Changing a nanobody against CcmA, one side chain at a time

The nanobody covers a surface of the Bacillaceae cell shape determination protein CcmA built mostly from beta strands and adjoining loops, where histidines and glutamates lie among small polar residues.

Target sequence: MLNKKKPQVDSVDTIIGADTVFEGKISSKTSLRVEGTLQGEVHLDGDLTVGTNGSVTHDVQARNVTLAGHISGNLTVSEKLHILSSGHFEGKARIGALVIEDGAVFDGESQMNKEKSPQKQSDETKEAQPKKQKA

Starting nanobody: QVQLQESGGGLVQPGGSLRLSCAASGSTSSIIIIGWYRQVPGKERELVATIASGGYTNFADSARGRFTISRGNAKNTVYLQMNNLKPEDTAVYYCWSLQRGRGVTSTWGQGTQVTVSS

Backbone model:
Amino acid sequence: MLNKKKPQVDSVDTIIGADTVFEGKISSKTSLRVEGTLQGEVHLDGDLTVGTNGSVTHDVQARNVTLAGHISGNLTVSEKLHILSSGHFEGKARIGALVIEDGAVFDGESQMNKEKSPQKQSDETKEAQPKKQKA
Amino acid sequence: QVQLQESGGGLVQPGGSLRLSCAASGSTSSIIIIGWYRQVPGKERELVATIASGGYTNFADSARGRFTISRGNAKNTVYLQMNNLKPEDTAVYYCWSLQRGRGVTSTWGQGTQVTVSS
Repeated sequence: MLNKKKPQVDSVDTIIGADTVFEGKISSKTSLRVEGTLQGEVHLDGDLTVGTNGSVTHDVQARNVTLAGHISGNLTVSEKLHILSSGHFEGKARIGALVIEDGAVFDGESQMNKEKSPQKQSDETKEAQPKKQKA
Repeated sequence: QVQLQESGGGLVQPGGSLRLSCAASGSTSSIIIIGWYRQVPGKERELVATIASGGYTNFADSARGRFTISRGNAKNTVYLQMNNLKPEDTAVYYCWSLQRGRGVTSTWGQGTQVTVSS
């Protein structure tokens, strides 16, 4: 039996390596890490991590997404989309919550689930503003 | 820096065909994926088809089986062949590329109108 080094803690069971191009549908109950090129459908119960050199194109559905590379197409994130400073999203997204780090790019349209649209950076002039509290 | 120029849009009858072309210029060797989005008025943009630098292609369900994407021998031109067109294919079609340099960036073309109507 090949016992492993770290049998606990890892929530990532599948990795698409940097020199790999995968086309097709991936369904998983756990998490996926993409360091290469994935074209197709990704349907996870768990979380998706896209590394700086990774890209996912077409359809993505996951619980949480951490994006340091590129996602293009349709993105459905039931909980949180976290776009790191090198991350880039294009297309349309349906998101529970959005966190965008300085330098990240969100180029496209998003729909937040009703109350979860804290576009916390809708106003870069944040310091100036928003007594907004209107009715 | 990459520039994209689309051509080939127009008016076509249902069941007809059109071939869109996208000419890329500039730092084209940095392109890792190039393809097409479309936007129907009043709706969100949707990805239609892509081709990776290694030649792998992918399609949205709405396009699979009817559209093909290919790269010309000059490598700077990408074609979207659209067959058996339907009224719901009416949209502005944008060429789109993803390139890698000091990071991953994307570029959009200006768009070309495709109208499927009798």

The covered surface runs from the target's Val21 and Gln39, across His58 and His70, to Glu90 and Glu109. Numbering is sequential along each chain and follows no antibody scheme. Every structure and effect on binding here comes from a prediction model, not from measurement. Each design adds a mutation to the reference, the best nanobody so far, which is initially the starting sequence.

1. W96S replaces the CDR3 tryptophan that lies against the target's His70, Ser72 and Glu90 and hydrogen-bonds to that glutamate. The variant looks like a worse binder than the reference in the prediction and is dropped. The model cannot place it with confidence, perhaps because serine leaves the space of the large ring empty.

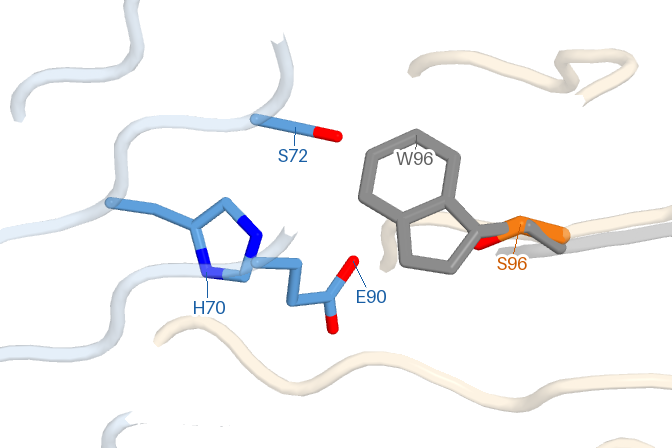
W96S beside the target's His70, Ser72 and Glu90, with the old side chain gray, the new one orange and target residues blue. Each close-up shows one of several predicted models, with close polar atoms joined by dashes; the text counts only contacts that most of the models share.

2. T50S removes a methyl group from the CDR2 threonine that hydrogen-bonds to the target's Gln39 and His58. The mutant is predicted to bind less avidly, so Thr50 stays. Its docking is uncertain. Serine keeps the hydroxyl, which suggests that threonine's shape also matters.

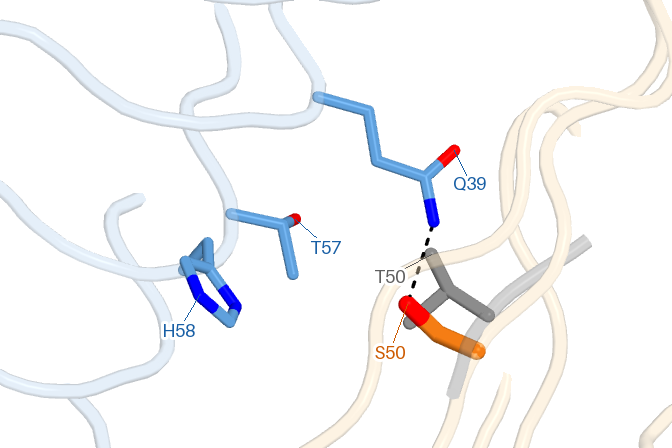
T50S with the target's Gln39, Thr57 and His58.

3. S106Q lengthens a CDR3 serine that hydrogen-bonds to the target's His88 and Glu90. Given this mutation, the model expects greatly diminished binding, and the reference stands. No reliable arrangement emerges; glutamine can form hydrogen bonds but may be too long for this spot.

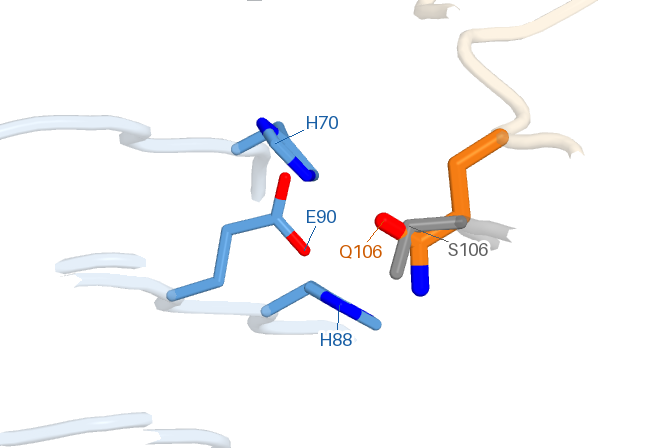
S106Q with the target's His70, His88 and Glu90.

4. N58H changes a CDR2 asparagine that hydrogen-bonds to the backbone of the target's Gln39 and rests against Gln39 and His58. The mutation is predicted to favor complex formation strongly, and this design becomes the reference. The backbone bond goes, but the ring extends the contact to the target's Gly40 and Glu41. Broader coverage by a flat, polar side chain is the likely benefit.

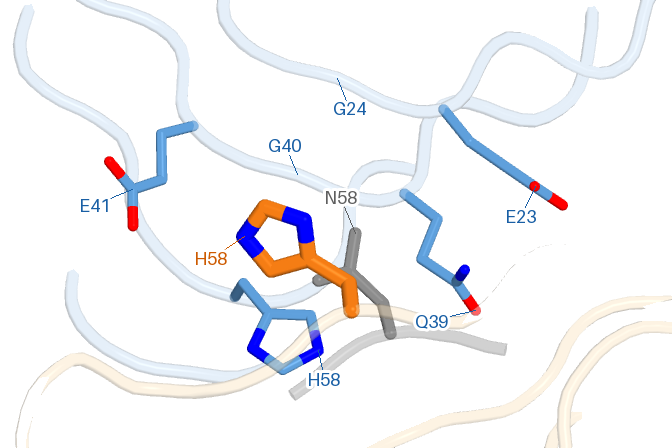
N58H with the target's Glu23, Gln39, Gly40, Glu41 and His58.

5. W96R puts a positive charge in place of the tryptophan, which now touches the target's Thr57 and Ser72 and still bonds to Glu90. In the model, this renders the nanobody far less sticky toward the target, so Trp96 is kept. The complex is too uncertain to read. Arginine could in principle pair with Glu90, but like serine it lacks the broad aromatic face that this site seems to need.

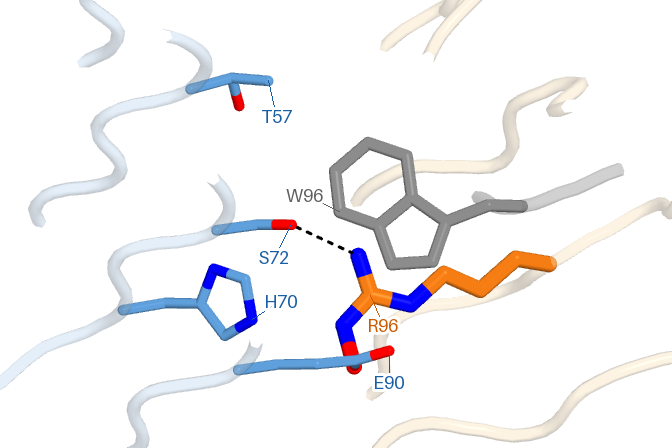
W96R with the target's Thr57, His70, Ser72 and Glu90.

6. A52T enlarges a CDR2 alanine whose backbone hydrogen-bonds to the target's Gln39. The variant looks like a better binder in the prediction, and N58H+A52T becomes the reference. Threonine nestles against Gln39, although the backbone bond is no longer seen. Its extra bulk probably fills space that alanine leaves open.

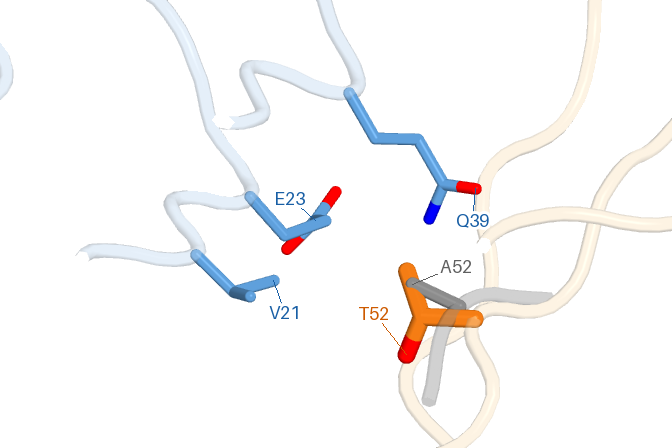
A52T with the target's Val21, Glu23 and Gln39.

7. H58N restores asparagine where the nanobody's histidine now hydrogen-bonds to the target's Glu23 and touches Gln39, Gly40 and His58. The model says this mutant should bind far less avidly, so histidine stays. Asparagine reaches neither Glu23 nor Gly40, and the nanobody's Thr52 loses its contact with Gln39. The ring may help to seat the neighboring part of CDR2.

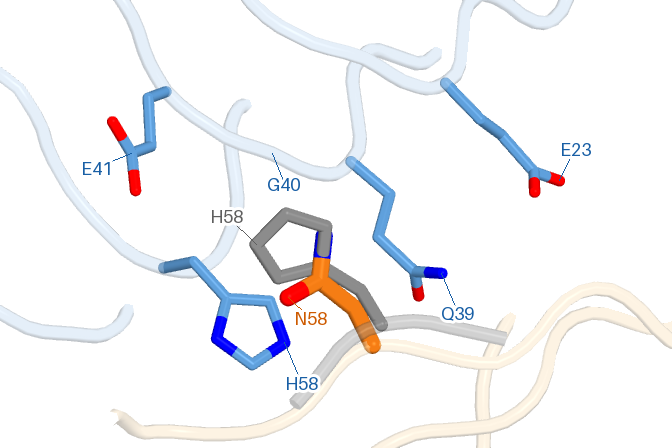
H58N with the target's Glu23, Gln39, Gly40, Glu41 and His58.

8. S106T adds a methyl group to the serine that bonds to the target's Glu90. With it, the model expects diminished binding, and the reference is unchanged. Threonine keeps the bond and presses against Glu90, while contacts shift elsewhere. The nanobody's Ile32 meets the target's Thr37 and its Val104 backbone bonds to His70, but its Leu98 leaves His70 and its Gly103 loses a backbone bond to Asn53. Even a little added bulk seems to disturb CDR3.

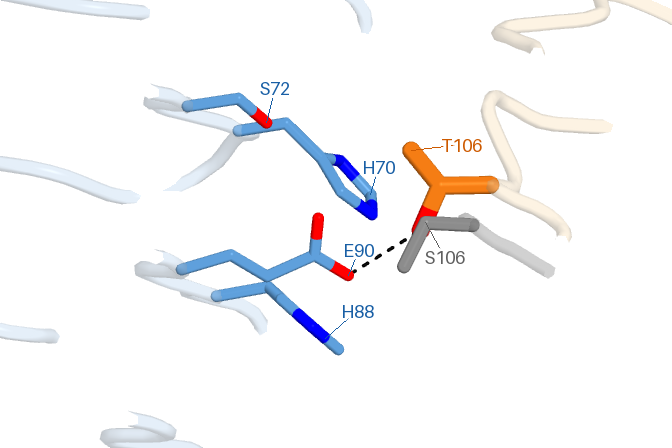
S106T with the target's His70, Ser72, His88 and Glu90.

9. T57N alters a CDR2 threonine that only grazes the target's Glu23 and Gln39. The mutation likely leaves complex formation about the same, by the model's estimate, and is not carried forward. Asparagine makes equally faint contact, so this side chain probably contributes little.

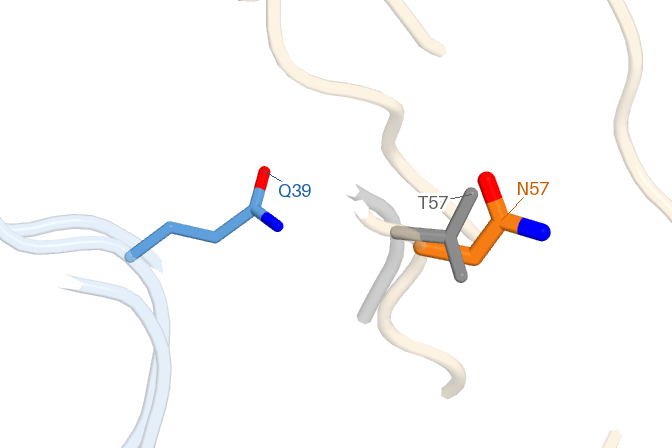
T57N with the target's Gln39.

10. T50I gives a purely hydrophobic side chain to the position where threonine bonds to the target's Gln39 and His58 and leans on that histidine. This is predicted to make the nanobody much less sticky, and Thr50 remains. The model finds no trustworthy placement. Isoleucine is branched but has no hydroxyl, and serine is the reverse, so the site appears to need both features.

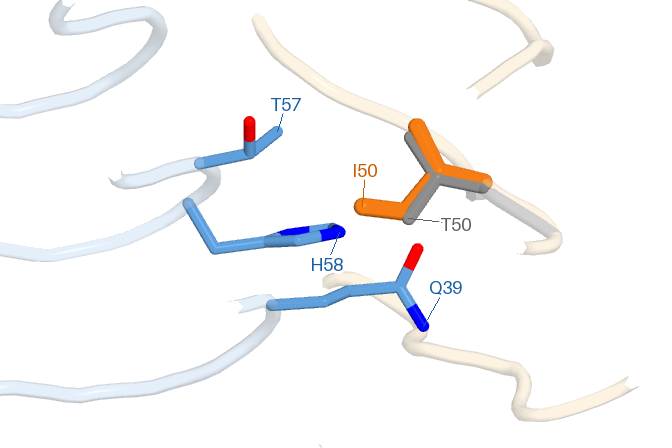
T50I laid onto the reference's pose, with the target's Gln39, Thr57 and His58.

11. S106K offers a positive charge to the target's Glu90 in place of serine's hydrogen bond. The variant looks like a far worse binder to the model and is set aside. It does not settle into a dependable orientation. As with glutamine, length probably outweighs any polar attraction.

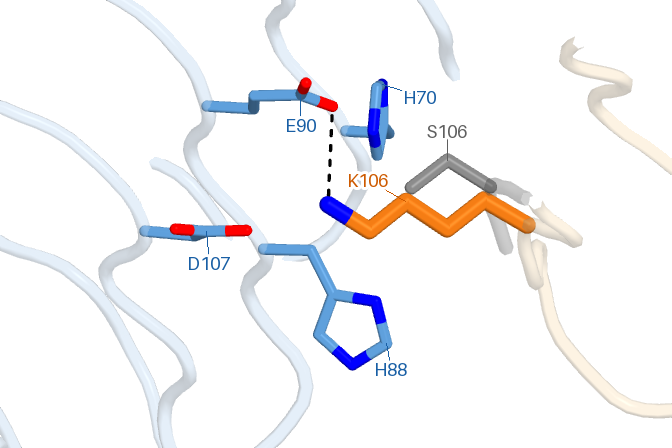
S106K with the target's His70, His88, Glu90 and Asp107.

12. H58L substitutes leucine for the nanobody histidine that bonds to the target's Glu23 and covers Gln39, Gly40 and His58. The mutant is expected to bind much less avidly, and the reference holds. Leucine retains contact with the target's Gln39 and His58 but, like asparagine, misses Glu23 and Gly40. Hydrophobic bulk apparently cannot replace a polar ring.

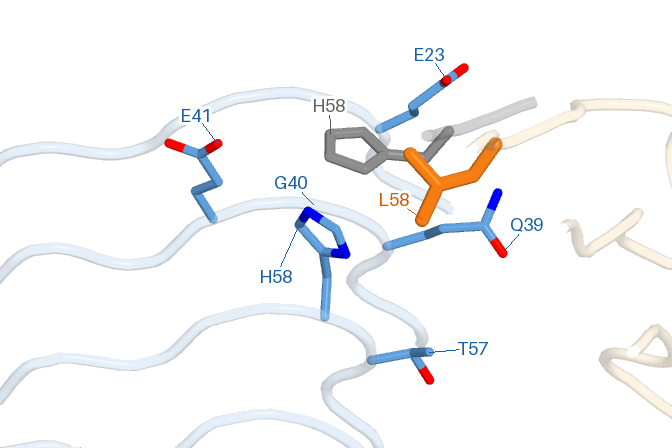
H58L with the target's Glu23, Gln39, Gly40, Glu41 and His58.

13. S106L trades the serine hydroxyl, bonded to the target's Glu90, for a larger nonpolar group. The model expects sharply diminished binding, so serine is retained. Leucine touches the target's His70 instead, and the nanobody's Trp108 also loses its bond to Glu90. Crowding a carboxylate while removing its partners is probably costly.

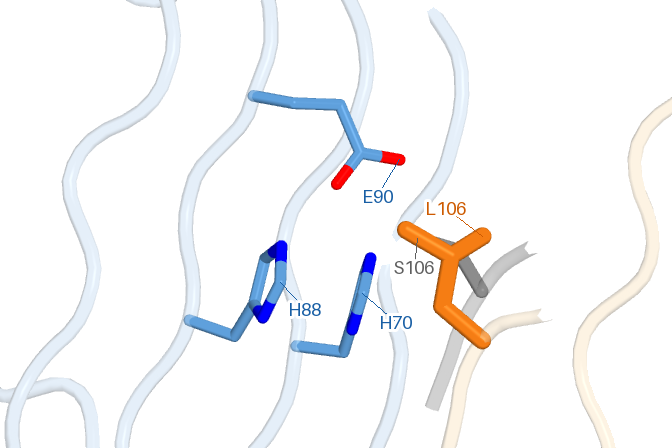
S106L with the target's His70, His88 and Glu90.

14. Y56K replaces a CDR2 tyrosine that lies against the target's Glu23 and bonds through its backbone to Gln39. The mutation is predicted to favor complex formation, making N58H+A52T+Y56K the reference. Lysine makes the same contacts, so these do not explain the gain. A positive charge near Glu23 may help, though no salt bridge is seen.

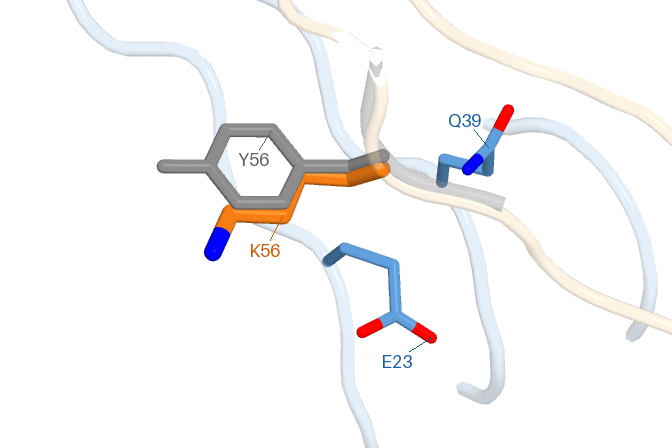
Y56K with the target's Glu23 and Gln39.

15. S106H places a polar ring where serine bonds to the target's Glu90. In the model, it renders the nanobody far less sticky and is not kept. Yet histidine bonds to the target's His70, Glu90 and Asp107, and the nanobody's Trp96 gains contact with Glu90. Meanwhile, the framework's Arg45 loses its salt bridge to Asp107, and Trp108 its bond to Glu90. The larger residue seems to make its contacts at its neighbors' expense.

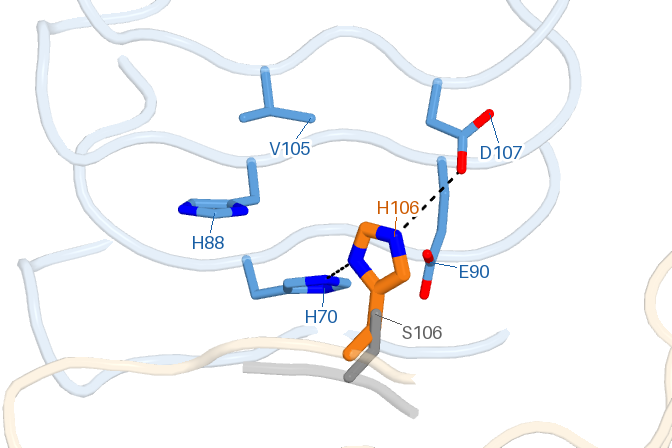
S106H with the target's His70, His88, Glu90 and Asp107.

16. L98Y puts an aromatic ring in place of the CDR3 leucine that rests against the target's His70. The variant looks like a much worse binder in the prediction, so Leu98 stays. Its position on the target is unresolved, leaving no contacts to explain the result; tyrosine may simply be too large.

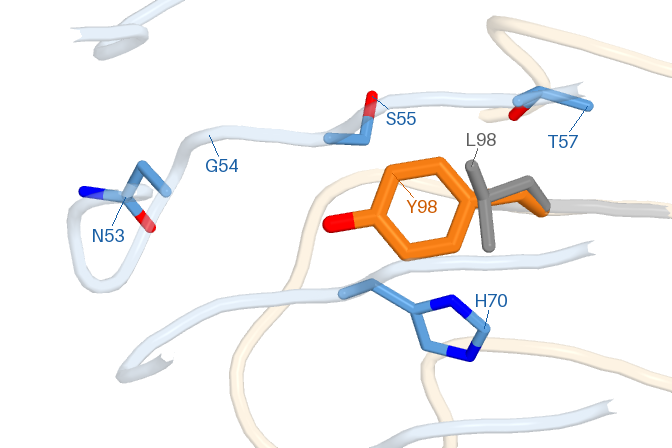
L98Y laid onto the reference's pose, with the target's Asn53, Ser55, Thr57 and His70.

17. H58N returns asparagine to the nanobody, now alongside Lys56. The histidine it replaces bonds to the target's Glu23 and Glu41 and spans Gln39, Gly40 and His58. The mutant should, by prediction, bind far less avidly, and the reference is retained. Asparagine engages only the target's His58, and the framework's Leu47 slips off the target's Gly73. The ring's reach toward the glutamates again seems important.

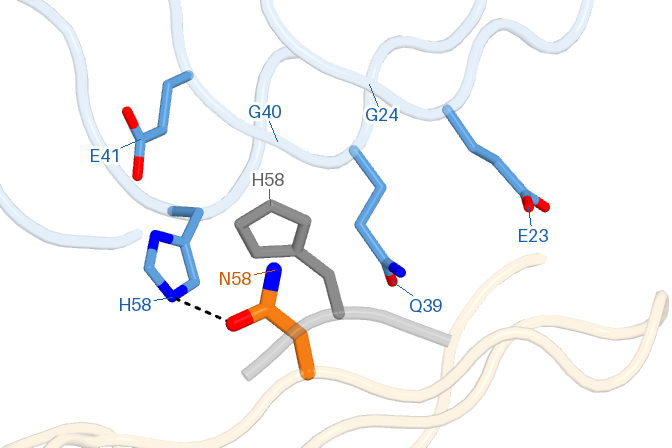
H58N with the target's Glu23, Gln39, Gly40, Glu41 and His58.

The best design overall is N58H+A52T+Y56K, from design 14. It has a confidently modelled interface and is predicted to bind far better than the starting nanobody.

Final nanobody: QVQLQESGGGLVQPGGSLRLSCAASGSTSSIIIIGWYRQVPGKERELVATITSGGKTHFADSARGRFTISRGNAKNTVYLQMNNLKPEDTAVYYCWSLQRGRGVTSTWGQGTQVTVSS

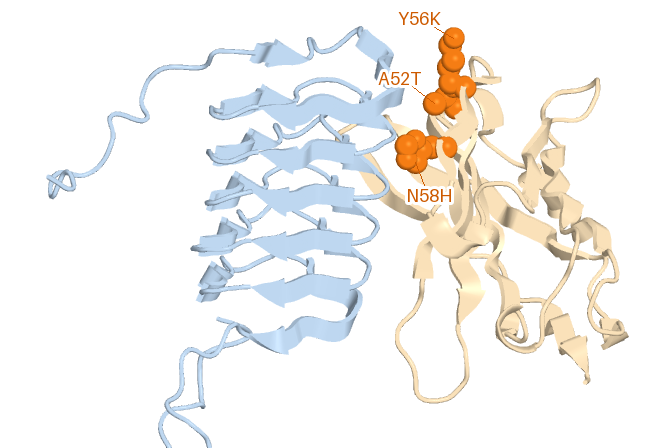
The whole final complex, with the target pale blue, the nanobody pale orange and the side chains that differ from the start as orange spheres.

Against the target's Glu23, Gln39, Glu41 and His58, the predictions favor a close-fitting, polar CDR2. They prefer histidine at nanobody position 58 to asparagine or leucine, and threonine at 50 to serine or isoleucine. Threonine at 52 and lysine at 56 add to the predicted binding, while position 57 seems indifferent to the swap tried there.

Around the target's His70, Ser72 and Glu90, the predictions favor the original CDR3: a large aromatic at 96, leucine rather than tyrosine at 98, and a small hydroxyl at 106, where every larger residue tried fares worse. The framework's Arg45 and Trp108 are never mutated, but losing their bonds to the target's Asp107 and Glu90 accompanies poorer predictions. On this evidence, avoid extra bulk at 106, nonpolar replacements at 50 and 58, and positive charges at 96 or 106, however inviting the nearby glutamate looks.